Engineer: The target is a cysteine peptidase family C39 domain-containing protein from Traorella: MNCGIEVLKRLNELIDTDLTKVICRCEKKLGEKGLCMSDLFEELNLVLPCQAVSSLHLIKKTPYIAFIGFDHHGHYVLVEDVQKKVRVYDPAKGFLKMTKFHFYMIWSKKAIVFML

The starting design is an 83-residue minibinder: MFEEQLNEEFTKDTVKYLLKEIQKTLDSKLSDEEKIEKIAKILIDFLIVAKQLLDDEKYELAVEYADELFDEALEEIEKRAKQ

A model of the two together, with the target as the first chain:
């Protein structure tokens, strides 16, 4: 299981844009360490206007891809909604709801956000 | 309210101090990012002490309280940014 690929599959279910070719191209780019954020961003941006950001504020416009963790083995999740709580799809754990404080503490502050 | 569930070792004065430090941060000249970071640190320190002094059940209530305070702090920071 590659978390970047699984996040793309989930995003594909939520938006009107077909990401099948993006997923295929990202699968071909998997390295020993998985899918790096620059490759993920480049392939997505060919099909869907997006921006790779570092943010010190909680991002409210959803969905977006967030990088979770502070070590060499962080992973991608899809942030699907931000209301009182943050609703997240984590490919390793499934669908989660967490407080904003909890999300702020685990989030690297790096994300790929989409221009609509 | 969380305060009603405190024991003598983790007093209402501790909660009063926590609230005062958060308010002082909100009223400071720090940037919004610096305020958020400092408030997160204040809340982490509070939970470290709570973990040492409270049983597991009361600690879970302290975590819920910290979550509420963080949420309220974020709302206040955003409110002030729109003025």
């Amino acid at each position: 299981m590659n978390c970047g690929i699984e996040v793309l599959k989930r995003l594909n279910e939520l938006i009107d844009t077909d990401l099948t070719k993006v997923i295929c191209r990202c699968e071909k780019k998997l390295g020993e360490k998985g899918l790096c954020m620059s490759d993920l961003f480049e392939e997505l941006n060919l099909v869907l206007p997006c921006q790779a950001v570092s943010s010190l504020h909680l991002i409210k416009k959803t969905p977006y891809i967030a990088f979770i963790g502070f070590d060499h083995h962080g992973h991608y999740v899809l942030v699907e909604d931000v209301q009182k709580k943050v609703r997240v799809y984590d490919p390793a754990k499934g669908f989660l709801k967490m407080t904003k404080f909890h999300f702020y503490m685990i989030w690297s502050k790096k994300a790929i956000v989409f221009m609509l | 309210m969380f305060e009603e569930q405190l024991n003598e070792e983790f007093t209402k004065d501790t909660v009063k101090y926590l609230l005062k430090e958060i308010q002082k941060t909100l009223d400071s000249k720090l940037s919004d990012e610096e305020k958020i970071e400092k408030i997160a640190k204040i809340l982490i320190d509070f939970l470290i002490v709570a973990k040492q002094l409270l049983d597991d059940e009361k600690y879970e209530l302290a975590v819920e309280y910290a979550d509420e305070l963080f949420d309220e702090a974020l709302e206040e920071i955003e409110k002030r940014a729109k003025q």

Where do they meet?

Analyst: The binder uses its second and third helices. From helix 2, E33 rests against target L56 and H57, while I36, L43 and I44 meet target Y104, F101 and M105, respectively. From helix 3, F70 lies against target K100, F101 and Y104, D67 hydrogen-bonds to target T99, and D71 and E78 form salt bridges with target K100 and K60. All structures and changes in binding here are computed rather than measured.

Engineer: The first candidate is E37→K, on helix 2, where the glutamate only grazes target Y104. How does it fare?

Analyst: It scores below the starting design, which stays the running best. No reliable pose emerges, so the cause is uncertain, though a positive charge may be unwelcome at a site bearing several lysines.

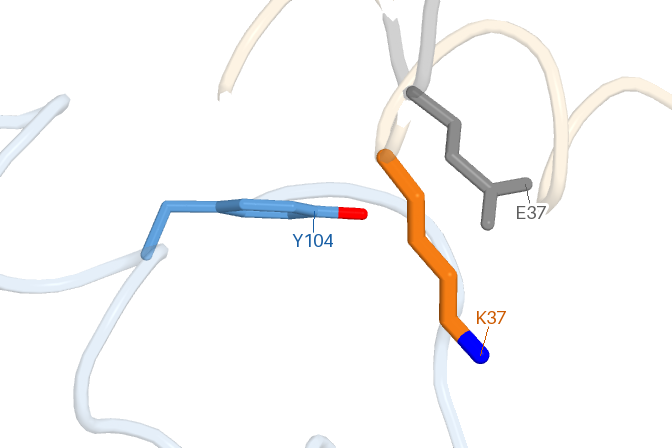
E37→K beside target Y104, with the old side chain gray, the new one orange and target residues blue. In every panel, a dashed line is a polar contact in that particular model; the discussion ignores those that don't recur across predictions.

Engineer: What about E78→R on helix 3, replacing the acid that pairs with target K60?

Analyst: That is a large predicted gain, and it becomes the running best. R78 lies against target H57. Its long side chain and flat guanidinium group may gain more from the histidine than an exposed salt bridge offers.

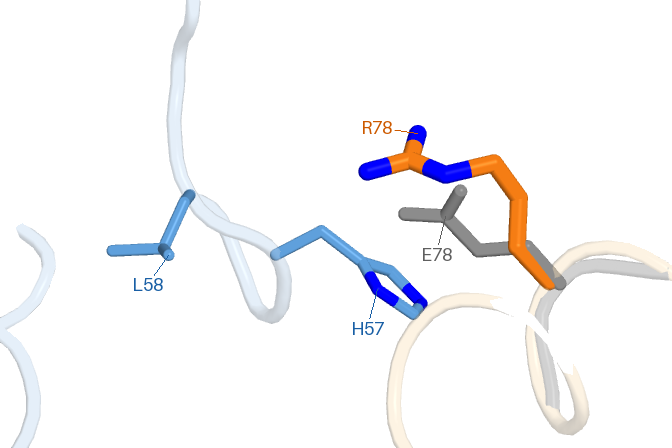
E78→R near target H57 and L58, with the old binder laid onto the new pose.

Engineer: On helix 3, D67 now touches target T99 and hydrogen-bonds to the backbone of target K100 and F101. What does D67→E do?

Analyst: It is predicted to weaken binding greatly, and the binder cannot be placed with confidence. The charge is unchanged, so the extra methylene may be too much so near the target's backbone.

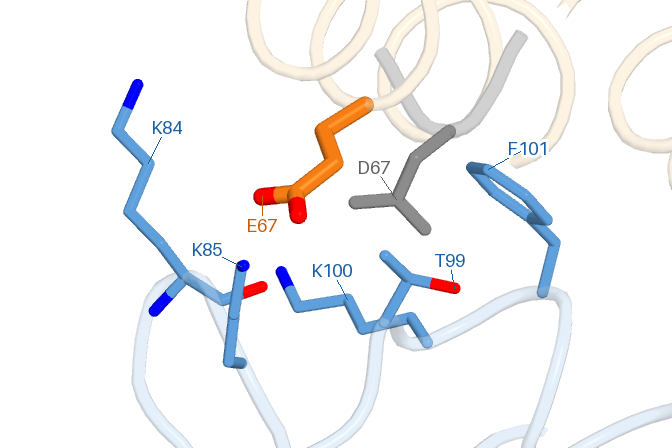
D67→E with target T99, K100 and F101.

Engineer: And R78→D, exchanging the arginine against target H57 for a short acid?

Analyst: It scores far below the running best. D78 forms a salt bridge with target K60, but the H57 contact goes, as does the packing of binder D71 against target K100. The charge pair seems a poor substitute for what arginine provides.

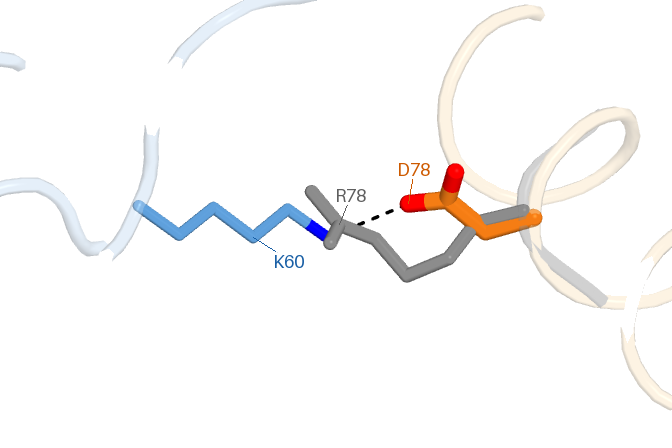
R78→D near target K60, with the old binder laid onto the new pose.

Engineer: I36, on helix 2, sits against target L56 and Y104. How does I36→V compare?

Analyst: It underperforms badly in silico, with no dependable pose. Valine is also branched and hydrophobic but one carbon smaller, which suggests that this patch needs isoleucine's reach.

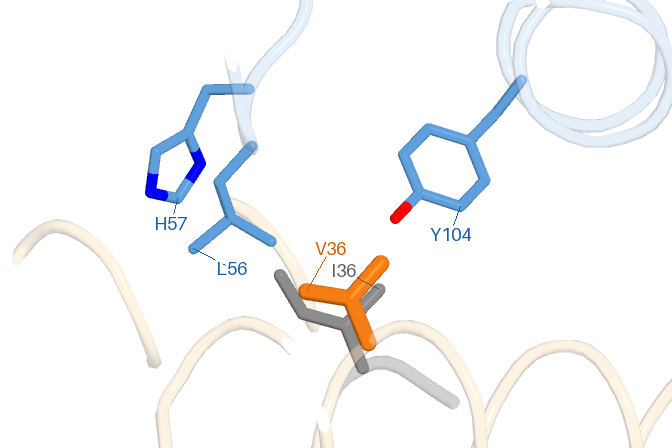
I36→V with target L56, H57 and Y104.

Engineer: D67→A removes the carboxylate that bonds to the backbone of target K100 and F101. What follows?

Analyst: A predicted gain, so A67 joins R78 in the running best. Alanine still touches target T99, and binder F70 now reaches target L56, although binder D71 loses its packing and salt bridge with target K100. A small side chain may let the helix settle differently, and it avoids the cost of stripping water from a charge.

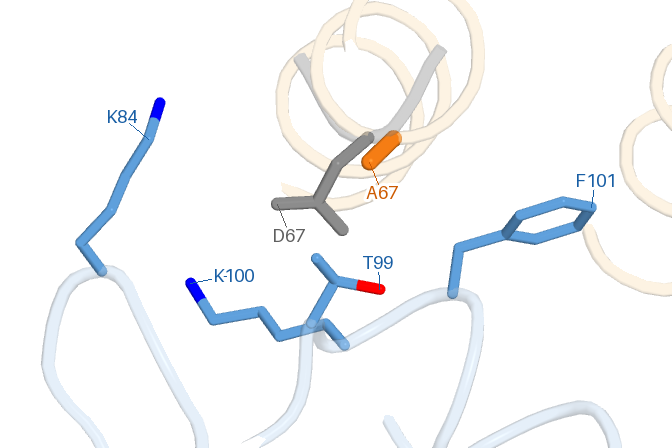
D67→A with target K84, T99, K100 and F101.

Engineer: Next is E33→Q + I36→T. At this point E33 hydrogen-bonds to target S55 and Y104, and I36 contacts target H57 and Y104.

Analyst: The pair is far inferior by the score. Q33 touches S55 without either hydrogen bond, while T36 stays against Y104 and bonds to H57. Among other shifts, binder E37 loses a salt bridge with target K109. Losing either the charge or the hydrophobic bulk could be responsible.

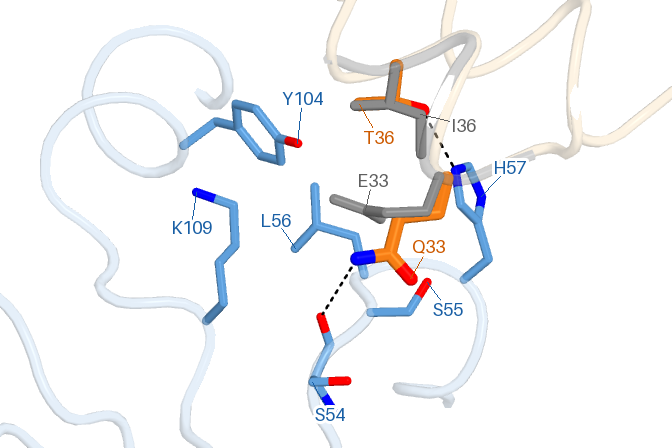
E33→Q + I36→T with target S55, H57, Y104 and K109.

Engineer: What of I36→Q + A67→N, putting amides where isoleucine meets target H57 and Y104 and alanine meets target T99?

Analyst: A large predicted loss, without a trustworthy pose. It fits a preference for a hydrophobic residue at 36 and a small one at 67, but the two effects cannot be separated.

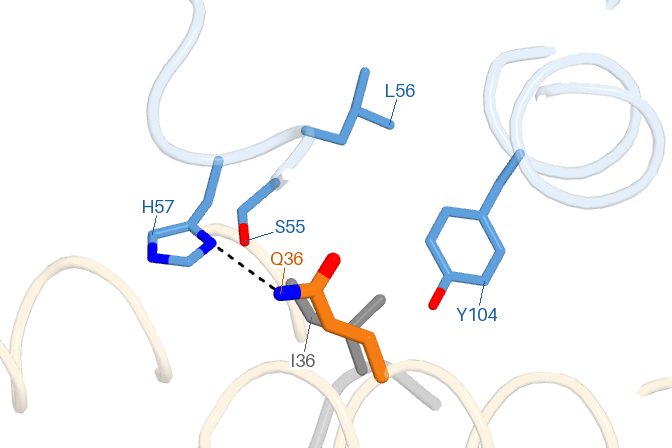
I36→Q with target S55, L56, H57 and Y104.

Engineer: Suppose the only mutation is E33→M, at the glutamate bonded to target S55 and Y104.

Analyst: That candidate scores far below the running best, and its placement is uncertain. Methionine has similar length but no carboxylate, so the polar bonds probably matter more than filling the space.

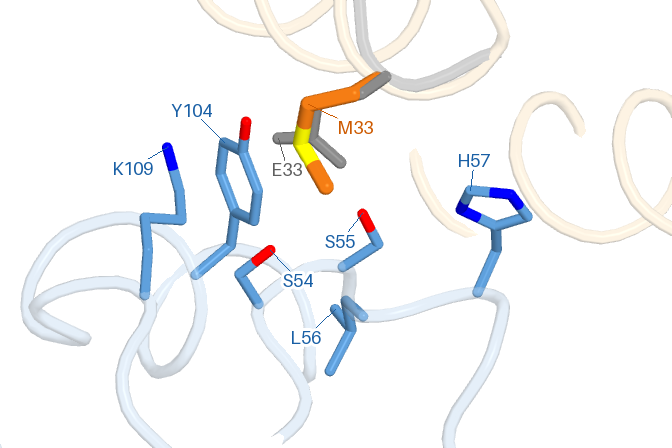
E33→M near target S55, Y104 and K109, with the variant laid onto the earlier design's pose.

Engineer: A40, on helix 2, touches target Y104. What happens with A40→M?

Analyst: Binding is predicted to weaken sharply. M40 reaches target M105 as well as Y104, but binder I36 loses target H57, and binder F70 and L74 both lose target L56. The larger side chain may wedge the neighbouring surfaces apart.

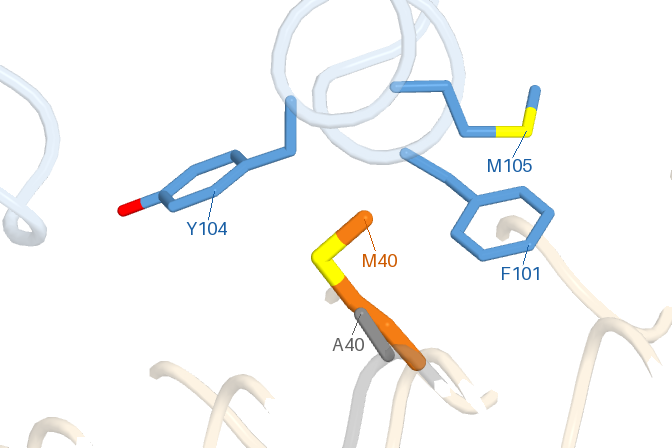
A40→M with target F101, Y104 and M105.

Engineer: In the running best, R78 lies against target H57 and hydrogen-bonds to the backbone of target L56, H57 and I59, close to the positive charge of target K60. What about reverting it, R78→E?

Analyst: The reversion is inferior by the score. The K60 salt bridge returns, but the backbone bonds go, along with some helix 2 contacts. Arginine can donate hydrogen bonds to backbone carbonyls, which neither acid can do, and that apparently outweighs the nearby like charge.

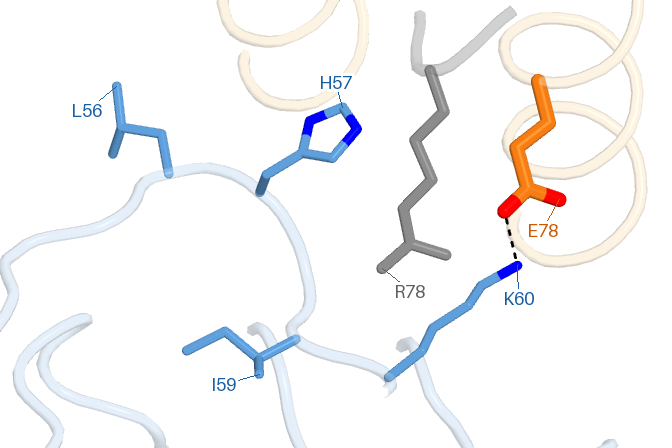
R78→E with target L56, H57, I59 and K60.

Engineer: D32, on helix 2, touches target H57. How does D32→P do?

Analyst: It outperforms the running best in silico and is carried forward. P32 keeps the H57 contact while binder I77 loses its own, so the contacts don't explain the gain. Proline often suits the start of a helix and may steady this one.

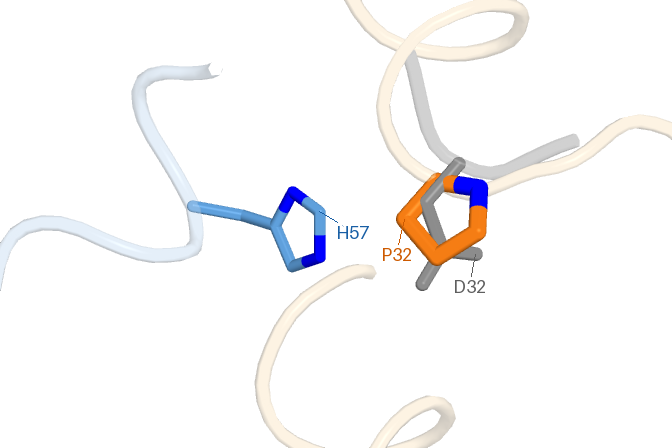
D32→P beside target H57.

Engineer: Now E33→N + E37→S. Both glutamates form salt bridges with target K109, and E33 also bonds to target S55 and Y104.

Analyst: The predicted loss is large, and no pose is convincing. Removing both negative charges near K109 is a plausible cause, though both side chains also get shorter and neither mutation can be blamed alone.

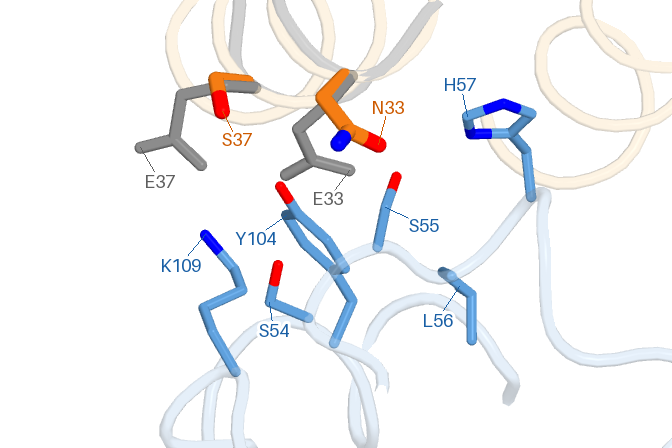
E33→N + E37→S near target S55, Y104 and K109, with the variant laid onto the earlier design's pose.

Engineer: And E33→D + I44→Y? That changes the same E33, plus the helix 2 isoleucine resting on target M105.

Analyst: This pair scores above the running best, and both mutations are kept. D33 hydrogen-bonds to target S55 and H57, giving up Y104 and K109, while Y44 stays against M105. Binder I36 loses its H57 contact. The shorter acid may fit better, or the aromatic ring may suit methionine; the credit cannot be assigned.

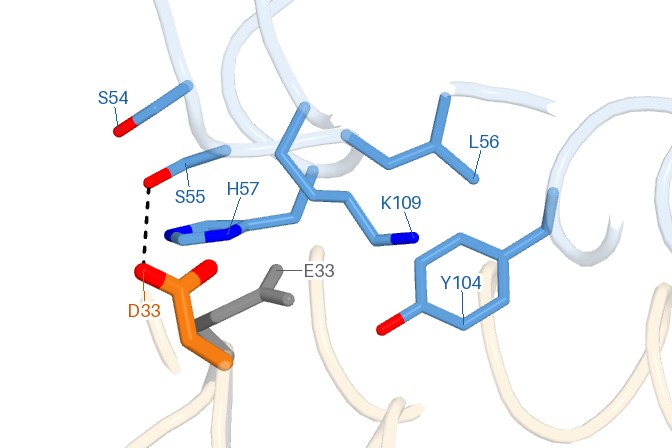
E33→D with target S55, H57, Y104 and K109.

Engineer: E37 now hydrogen-bonds to target Y104. What does E37→D change?

Analyst: The score is essentially level, so the running best keeps E37. D37 holds the Y104 bond and adds a salt bridge with target K109, to no evident benefit. Either acid seems to serve.

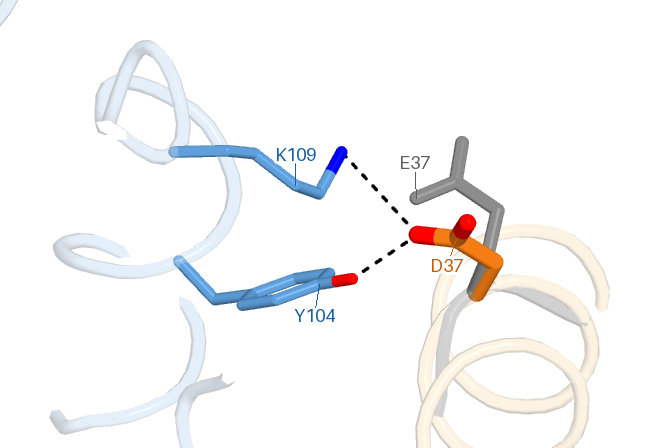
E37→D with target Y104 and K109.

Engineer: What about E37→P, at that same partner of target Y104?

Analyst: It underperforms in silico. P37 only brushes Y104, and binder D33 no longer nestles against target S55. The missing hydrogen bond may account for it, and proline this far into a helix probably strains the backbone.

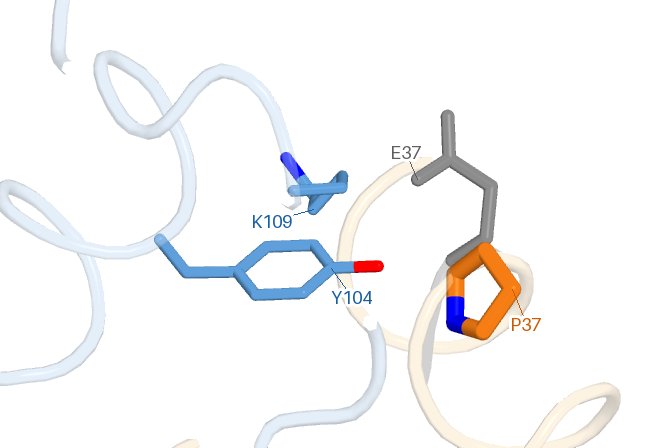
E37→P with target Y104 and K109.

Engineer: Consider E37→Q + F70→A. E37 bonds to target Y104, while F70, on helix 3, sits among target L56, K100, F101 and Y104.

Analyst: Together they are predicted to weaken binding greatly, leaving no reliable pose. Removing the ring likely empties a central hydrophobic space, although neutralizing E37 may contribute.

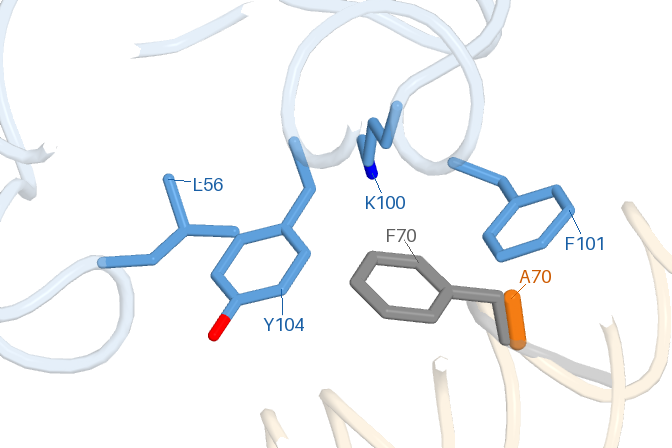
F70→A near target L56, K100, F101 and Y104, with the variant laid onto the earlier design's pose.

Engineer: And F70→Q alone, among those same target residues?

Analyst: It is far inferior by the score, again with uncertain placement. Here the loss belongs to position 70. A flexible polar amide presumably cannot replace a phenyl ring between aromatic and aliphatic side chains.

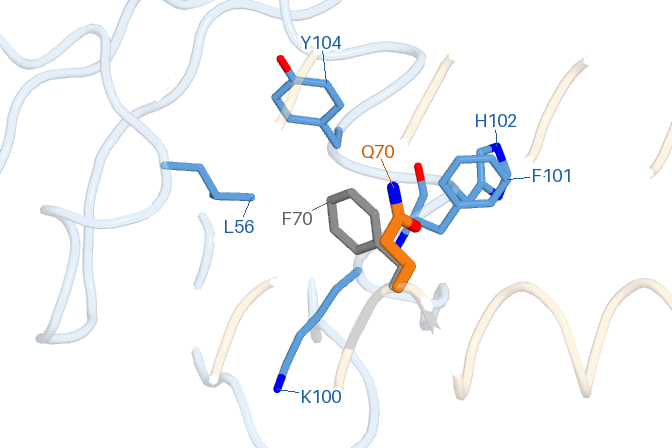
F70→Q near target L56, K100, F101 and Y104, with the variant laid onto the earlier design's pose.

Engineer: How about D33→L + A81→I? D33 bonds to target S55 and H57, and A81, on helix 3, makes only glancing contact with that histidine.

Analyst: A large predicted loss, with no well-defined pose. Leucine cannot make aspartate's hydrogen bonds, which echoes E33→M, but added bulk at 81 could also hurt.

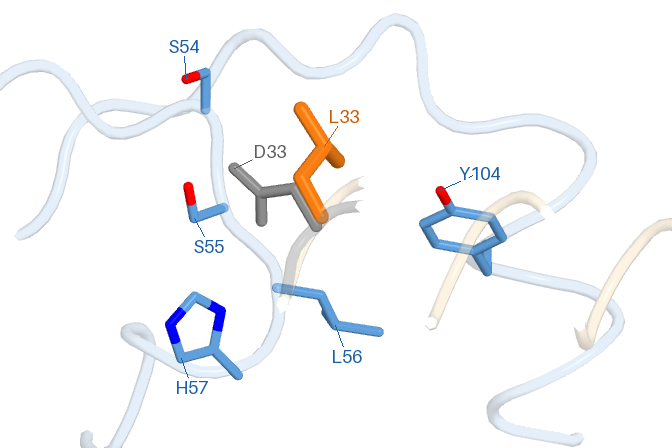
D33→L near target S55, H57 and Y104, with the variant laid onto the earlier design's pose.

Engineer: Which design comes out best overall?

Analyst: The one carrying D32→P + E33→D + I44→Y + D67→A + E78→R. It scores far above the start, and its interface is predicted with confidence. Its sequence is: MFEEQLNEEFTKDTVKYLLKEIQKTLDSKLSPDEKIEKIAKILYDFLIVAKQLLDDEKYELAVEYAAELFDEALEEIRKRAKQ

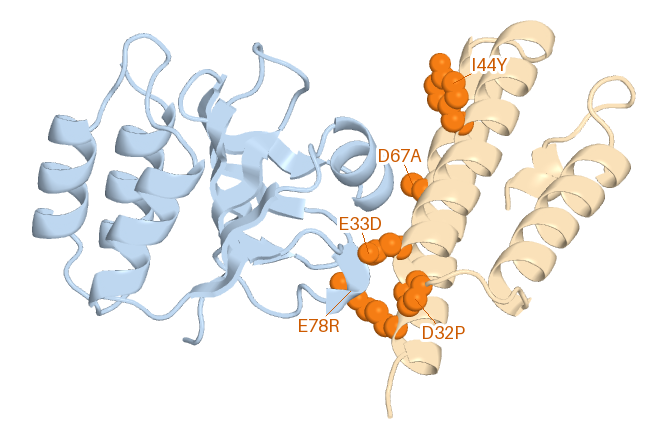
The whole final complex, with the target pale blue, the binder pale orange and side chains that differ from the start as orange spheres.

Engineer: So what does this target want from a binder?

Analyst: The predictions favor a closely fitted hydrophobic centre over target L56, F101, Y104 and M105. On the binder, that means an aromatic ring at F70, the full length of I36 and a small A40. Binder L43, Y44 and L74 complete the patch, though none is tested alone.

Around that centre, they favor an acid at binder position 33 to bond with target S55, either acid at 37 facing target Y104, and arginine at 78 to reach target H57 and the backbone around it. Alanine is preferred at 67, beside target T99, and proline at 32, near the start of helix 2.

They argue against shrinking binder positions 36 and 70 or making them polar, adding bulk at 40 or 67, removing the acid at 33, and placing lysine or proline at 37. They also disfavor an acid at 78, where a salt bridge to target K60 is expected to give weaker binding than arginine's packing and backbone hydrogen bonds.